The target was a GrpB family protein from Clostridium.

Target sequence: MIGLKRGTVQLENHSIEWEENAKKTIEKLMNIFGDKAVDIQHIGSTSLKDLKAKPIIDIVVGVKSFYDVLEVIPVLKSNGFIHKNLNDNEKHMFFSSGDYEKDIRTHHIHVNIYGDDEWNNYIKFRDTLNKNQGIRKEYEKLKLNLLEKFPNDRDKYTEMKADFIKKVLCM

Starting nanobody, numbered sequentially along the chain: QVQLQESGGGLVQAGGSLRLSCAASGSIPSDAQMTWYRQAPGKQREWVATMNTNGRLFYASSVEGRFTLSRDNAKNTVYLQMNSLKPEDTAVYYCNLRQGYSSYWGQGTQVTVSS

Modelled complex:
Amino acid sequence: MIGLKRGTVQLENHSIEWEENAKKTIEKLMNIFGDKAVDIQHIGSTSLKDLKAKPIIDIVVGVKSFYDVLEVIPVLKSNGFIHKNLNDNEKHMFFSSGDYEKDIRTHHIHVNIYGDDEWNNYIKFRDTLNKNQGIRKEYEKLKLNLLEKFPNDRDKYTEMKADFIKKVLCM
Amino acid sequence: QVQLQESGGGLVQAGGSLRLSCAASGSIPSDAQMTWYRQAPGKQREWVATMNTNGRLFYASSVEGRFTLSRDNAKNTVYLQMNSLKPEDTAVYYCNLRQGYSSYWGQGTQVTVSS
């Protein structure tokens, strides 16, 4: 199952469907970006083995310049990737995909300068957890406990996850 | 499991050249991404050059025009030719191979550029 109604939090068991979808999505994005993308990778919790996650596929696109990205915004839109420019900053551009009539999101596309701190942090977090089953299980337990303790306090849920993420990145 | 071994580092005067090698323990898949990084003392690891999964070459702006990435599949080796070396190129250089979710690192080779 891929997709989640916006504003909801639901964790599902890991599915090979997530990896298969991410691969196909990356192939599509590689075709759209062409020589403007240095690398495109599956990131976030759906890229972690044997871990419950929200069924939203996170992908990061590494570019050399955001000016190059501006040129492909119309093609991205025609392929269902909508630029959410209110989520942009000087280090990050954001796109989403899904069934907007049903308010369902299936993909989050993060665009960063290749090799910057945010790019490296996405990759390091994924790779560290995929190599370390114990840390991966600790993260899952943390997320489940936070959902039980703070089912309606997204700010606290995010804050407590952030400390764990920072710890992993300093490893 | 792929193992990577960098070699070719050393001491060189500014303006000189070195060729780094990254030898893999087995065949390098045609769709593998090969990347060089470097890390100077007290600094964060920095991207240098990438041959991506489509075989396209990318370089950081600090090295573009001076460094050249190449691949010899018969030898299971990727090379980084470094020309016009500057003192700021001094670092430990690491190669990385990635295929899908699998990522492999070498142990690094020291490059020192004296002024």

All structures and effects on binding were computed, and none was measured experimentally.

## Design 1: position 59

The first design had arginine in place of Tyr59, a binder CDR2 residue whose backbone hydrogen-bonded to target Lys64. The substitution was predicted to impair binding severely, and the starting nanobody remained the running best. No reliable complex was obtained, possibly because a positive charge was unwelcome near the lysine.

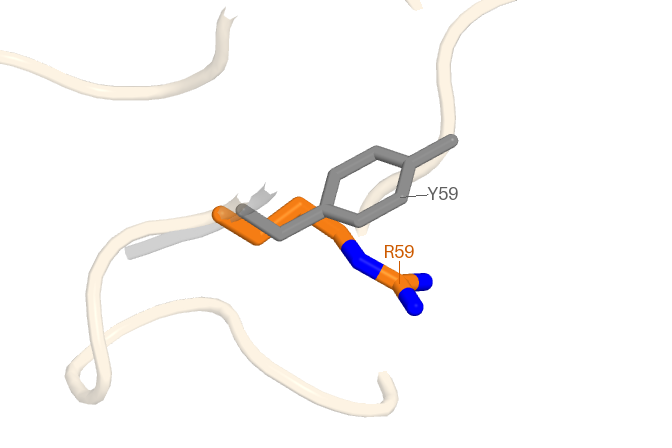
Arginine (orange) in place of binder Tyr59 (gray), with no target residue (blue in other close-ups) near enough to draw. Throughout, dashed lines are the polar contacts of just the one model drawn; the text follows the consensus of the predictions, so the two can differ.

## Design 2: position 58

Methionine was tried in place of Phe58, whose ring in CDR2 rested against target Asp35, Ala37 and Val38. This was predicted to impair binding greatly. The binder could not be placed with confidence, suggesting that a flexible hydrophobic chain was a poor substitute for the flat ring.

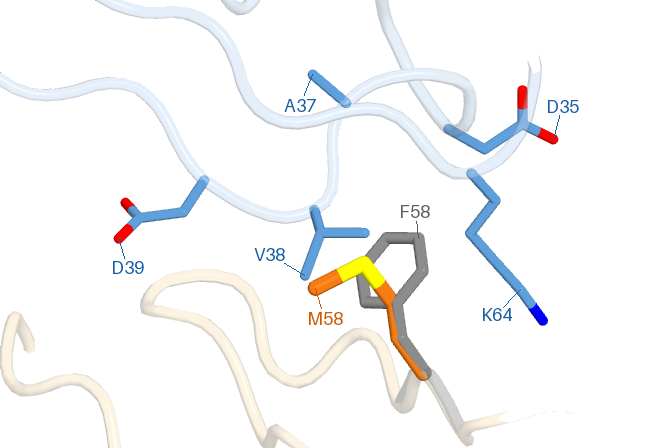
Methionine in place of binder Phe58, overlaid on the earlier pose, with target Asp35, Ala37, Val38, Asp39 and Lys64.

## Design 3: position 59

Aspartate was introduced in place of Tyr59, the binder's backbone partner for target Lys64. It was predicted to improve binding, and this design became the running best. Asp59 kept the hydrogen bond and formed a salt bridge with the lysine, while binder Glu64 lost its own. Since one bridge merely replaced another, the gain may have come from exchanging a bulky ring for a small polar side chain.

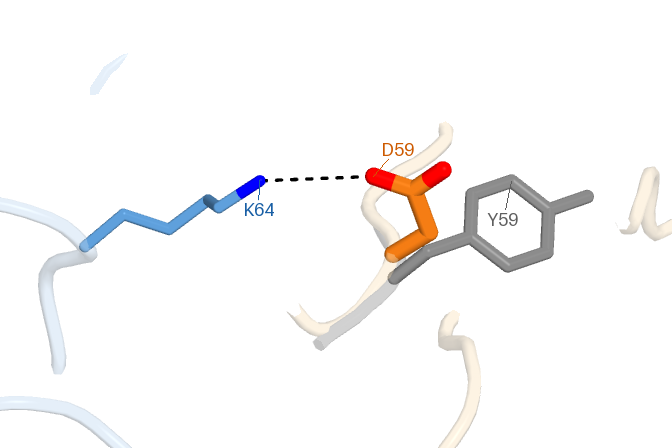
Aspartate in place of binder Tyr59, with target Lys64.

## Design 4: position 58

Arginine in place of Phe58 removed the ring lying against target Asp35, Ala37 and Val38. A large impairment of binding was predicted. The binder adopted a different pose, in which the arginine formed a salt bridge with target Asp39 and a hydrogen bond to the backbone of target Ile40. These polar contacts apparently could not compensate for the lost packing.

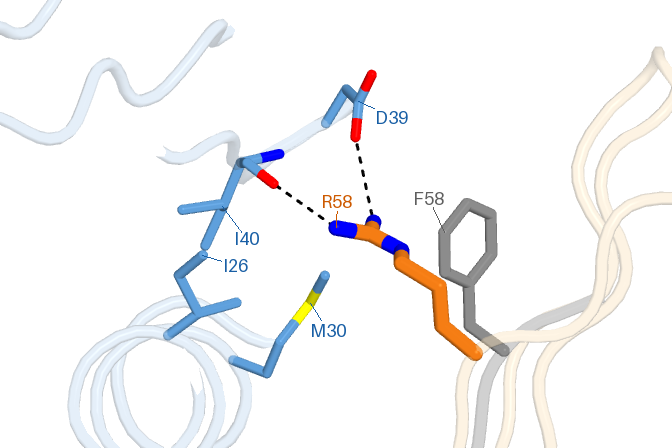
Arginine in place of binder Phe58, with the old binder overlaid on the new pose beside target Ile26, Met30, Asp39 and Ile40.

## Design 5: position 50

This design carried valine in place of Thr50, a CDR2 residue touching target Val38. Predicted to improve binding greatly, it became the running best, with Asp59 retained. Val50 contacted both Val38 and Tyr114 of the target, probably because exchanging a hydroxyl for a methyl group suited their nonpolar surfaces. Binder Trp47 lost contact with target Val38 but gained a hydrogen bond to the backbone of target Tyr114, and binder Asn52 gained one to the backbone of target Val38.

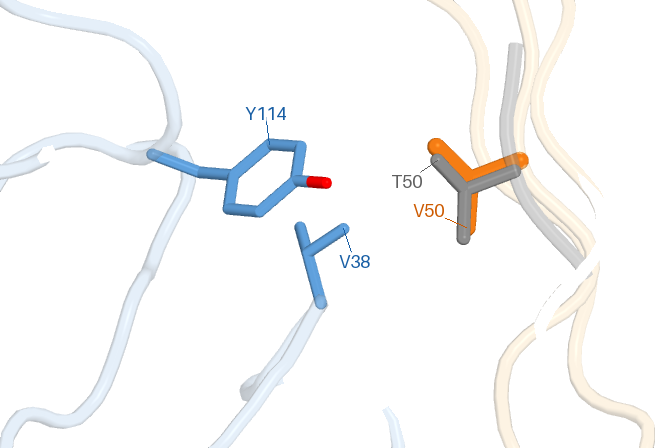
Valine in place of binder Thr50, with target Val38 and Tyr114.

## Design 6: position 54

Aspartate was put in place of Asn54, a CDR2 residue that only grazed target Met30. The change was predicted to impair binding sharply. Asp54 held no stable contact, and packing by binder Gln33 and Val50 was lost. Binder Arg56 gained a hydrogen bond to the backbone of target Gly34, while binder Arg98 paired with target Asp127 but approached the like-charged target Arg126. A charge beside the nonpolar methionine may have unsettled the wider interface.

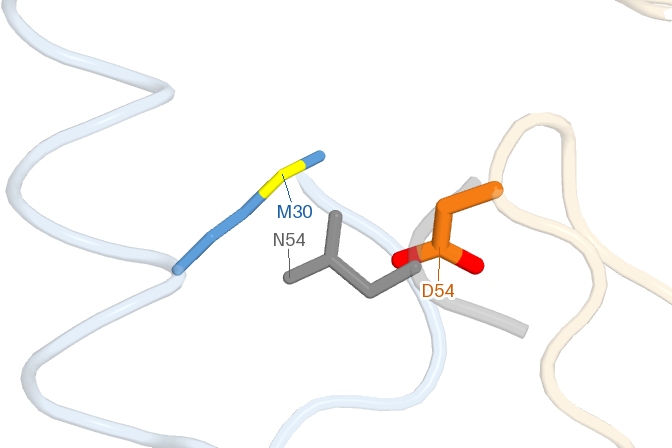
Aspartate in place of binder Asn54, with target Met30.

## Design 7: position 57

Isoleucine in place of Leu57 altered a CDR2 residue with no lasting target contact. It was predicted to impair binding. The isoleucine made no lasting contact either, yet binder Gln33 and Val50 lost their packing. Binder Arg56 and Arg98 gained salt bridges to target Asp35 and Asp127, respectively, with Arg98 again near target Arg126. Branching closer to the backbone may have shifted the loop, but no direct contact explained the result.

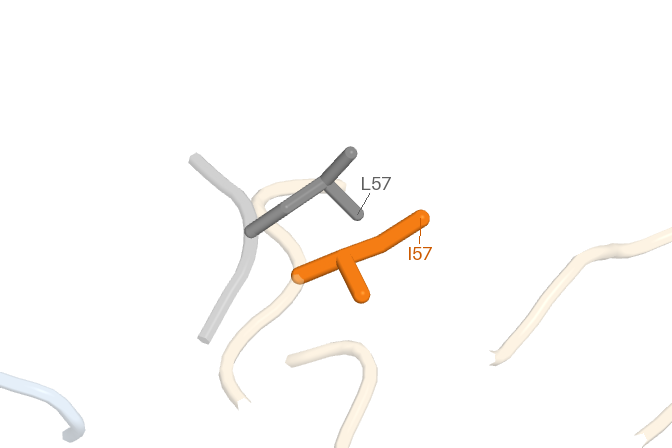
Isoleucine in place of binder Leu57, with no target residue close enough to show.

## Design 8: position 58

Leucine stood in place of Phe58, which contacted target Asp35, Ala37 and Val38. Binding was predicted to be greatly impaired. No dependable pose emerged, implying that hydrophobicity without the ring's shape was insufficient.

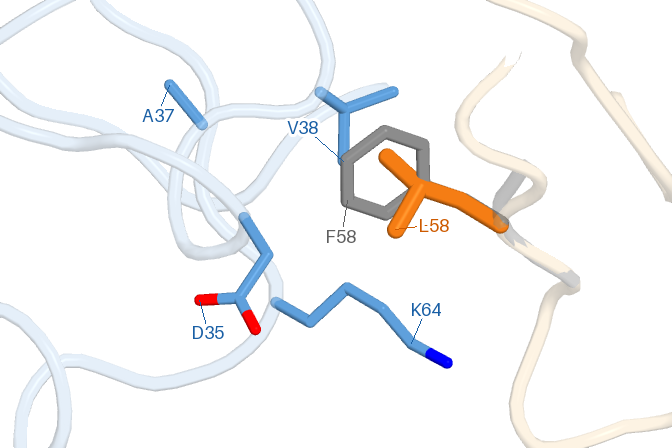
Leucine in place of binder Phe58, superimposed on the earlier pose, with target Asp35, Ala37, Val38 and Lys64.

## Design 9: position 58

Threonine in place of Phe58 offered a small, polar side chain where the ring had met target Asp35, Ala37 and Val38. This was predicted to impair binding severely. The binder's placement was uncertain; threonine was probably too short to cover the same surface.

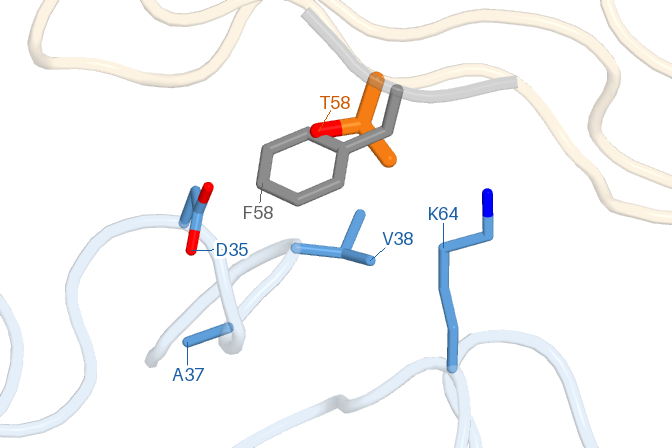
Threonine in place of binder Phe58, with target Asp35, Ala37, Val38 and Lys64.

## Design 10: position 101

In CDR3, tryptophan was tested in place of Tyr101, which lay against target His42 and Arg126 and hydrogen-bonded to the histidine. The substitution was predicted to impair binding. Tryptophan touched target Ser47 and Arg126 but lost both interactions with His42, suggesting that tyrosine's smaller ring and hydroxyl fitted this site better.

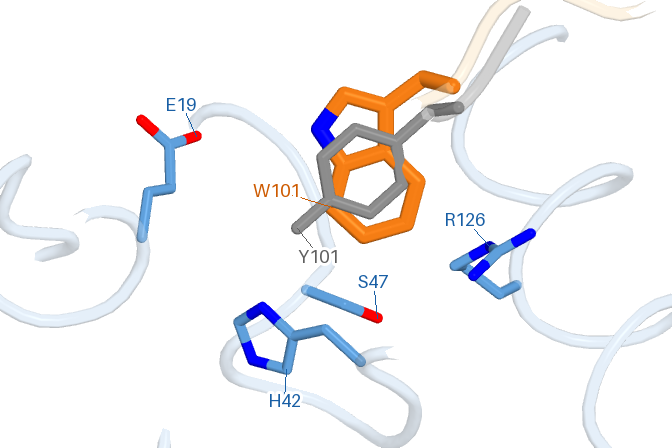
Tryptophan in place of binder Tyr101, with target Glu19, His42, Ser47 and Arg126.

## Design 11: position 59

Serine was used in place of Asp59, which held target Lys64 through a backbone hydrogen bond and a salt bridge. Predicted binding was essentially unchanged, and the running best kept aspartate. Serine preserved the hydrogen bond, and binder Glu64 resumed its bridge to the lysine. Either acidic residue could apparently supply the pairing.

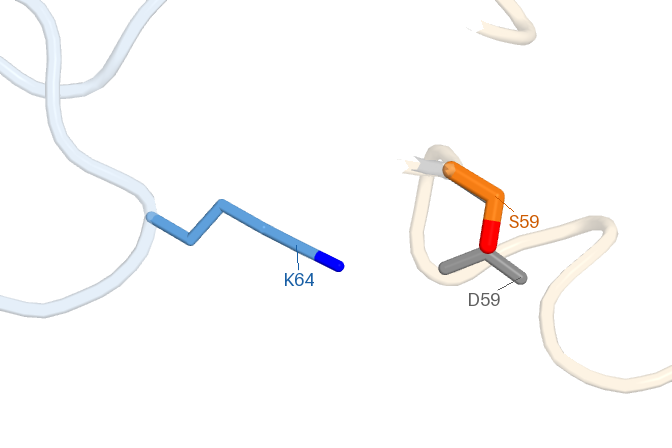
Serine in place of binder Asp59, with target Lys64.

## Design 12: position 98

This design had asparagine in place of Arg98, a CDR3 residue that formed a salt bridge with target Asp39 and leaned on target Gln41. It was predicted to impair binding. Asparagine lost the bridge and scarcely reached Gln41, so both the charge and the length of arginine probably contributed.

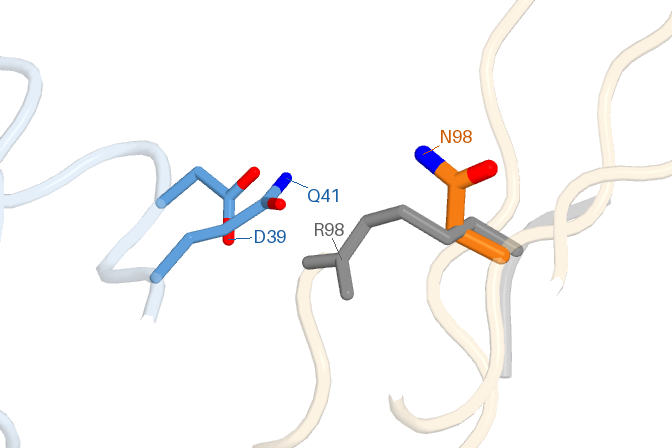
Asparagine in place of binder Arg98, with target Asp39 and Gln41.

## Design 13: position 58

Tyrosine in place of Phe58 added a hydroxyl to the ring contacting target Asp35, Ala37 and Val38. It was predicted to impair binding, though less severely than the other substitutions here. Tyrosine still rested on target Asp35 and Val38 and hydrogen-bonded to the target backbone at Asp35 and Ala37. However, binder Val50 lost its packing, and binder Asn52 lost its bond to the backbone of target Ala37. Accommodating the hydroxyl may have displaced these neighbors.

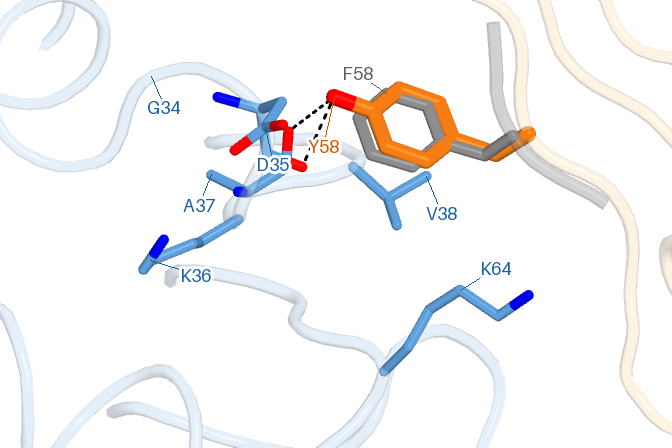
Tyrosine in place of binder Phe58, with target Gly34 through Val38 and Lys64.

## Design 14: position 35

Proline was introduced in place of Thr35, a binder CDR1 residue in marginal contact with target Tyr114. The prediction was a large impairment of binding. The contact stayed marginal, but binder Gln33 lost its hydrogen bonds to target Asp39 and Tyr114, and binder Trp47 lost its bond to the latter's backbone. New contacts joined binder Gln33, Tyr37 and Trp47 to target Val38, Asn120 and Gly115, respectively. Proline, rigid and lacking an amide hydrogen, probably distorted the supporting backbone.

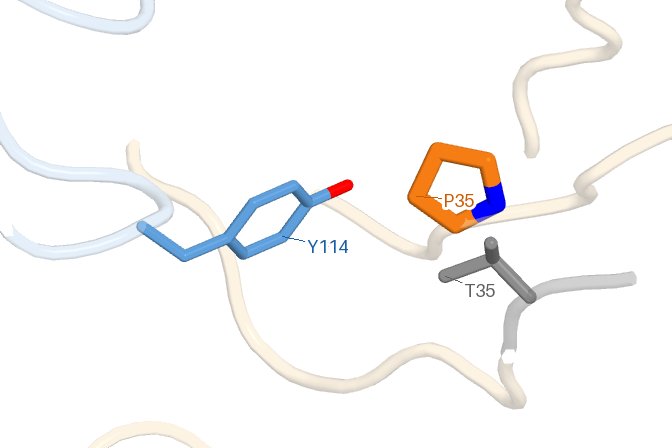
Proline in place of binder Thr35, with target Tyr114.

## Design 15: position 33

Valine was put in place of Gln33, a CDR1 residue that lay against target Asp39 and hydrogen-bonded to it and to target Tyr114. This was predicted to improve binding, and the design became the running best. Valine only brushed Asp39, and binder Asn52 lost its bond to the backbone of target Val38. The contacts did not explain the gain.

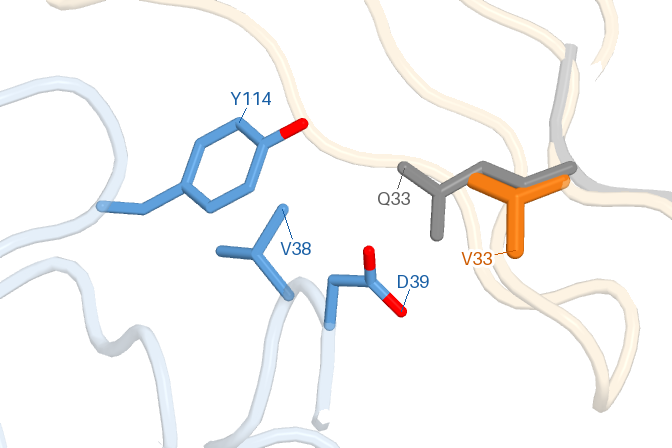
Valine in place of binder Gln33, with target Val38, Asp39 and Tyr114.

## Overall best design

Design 15 was the overall best, combining aspartate in place of Tyr59, valine in place of Thr50 and valine in place of Gln33. Together these were predicted to improve binding greatly over the starting nanobody, and the interface was modelled with confidence.

Final sequence: QVQLQESGGGLVQAGGSLRLSCAASGSIPSDAVMTWYRQAPGKQREWVAVMNTNGRLFDASSVEGRFTLSRDNAKNTVYLQMNSLKPEDTAVYYCNLRQGYSSYWGQGTQVTVSS

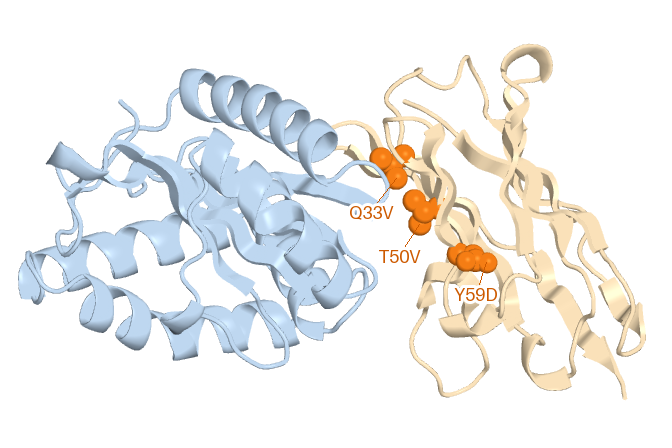
The final complex, with the target pale blue, the binder pale orange and the substituted side chains as orange spheres.

The predictions favored an interface centered on the binder's CDR2. Position 58 called for phenylalanine against target Asp35, Ala37 and Val38, and position 50 for a small nonpolar side chain against target Val38 and Tyr114. A small polar or acidic residue suited position 59, beside target Lys64. In CDR3, arginine was preferred at 98, pairing with target Asp39, and tyrosine at 101, hydrogen-bonding to target His42. Valine was favored over glutamine at 33 despite making little contact. Binder Trp47, Asn52, Thr53 and Arg56 engaged target Tyr114, Ala37, Met30 and Asp35, respectively, but were never varied.

In the binder, the predictions argued against replacing Phe58, and against arginine at 59, aspartate at 54, isoleucine at 57 and proline at 35, even though the last three positions had little or no contact with the target.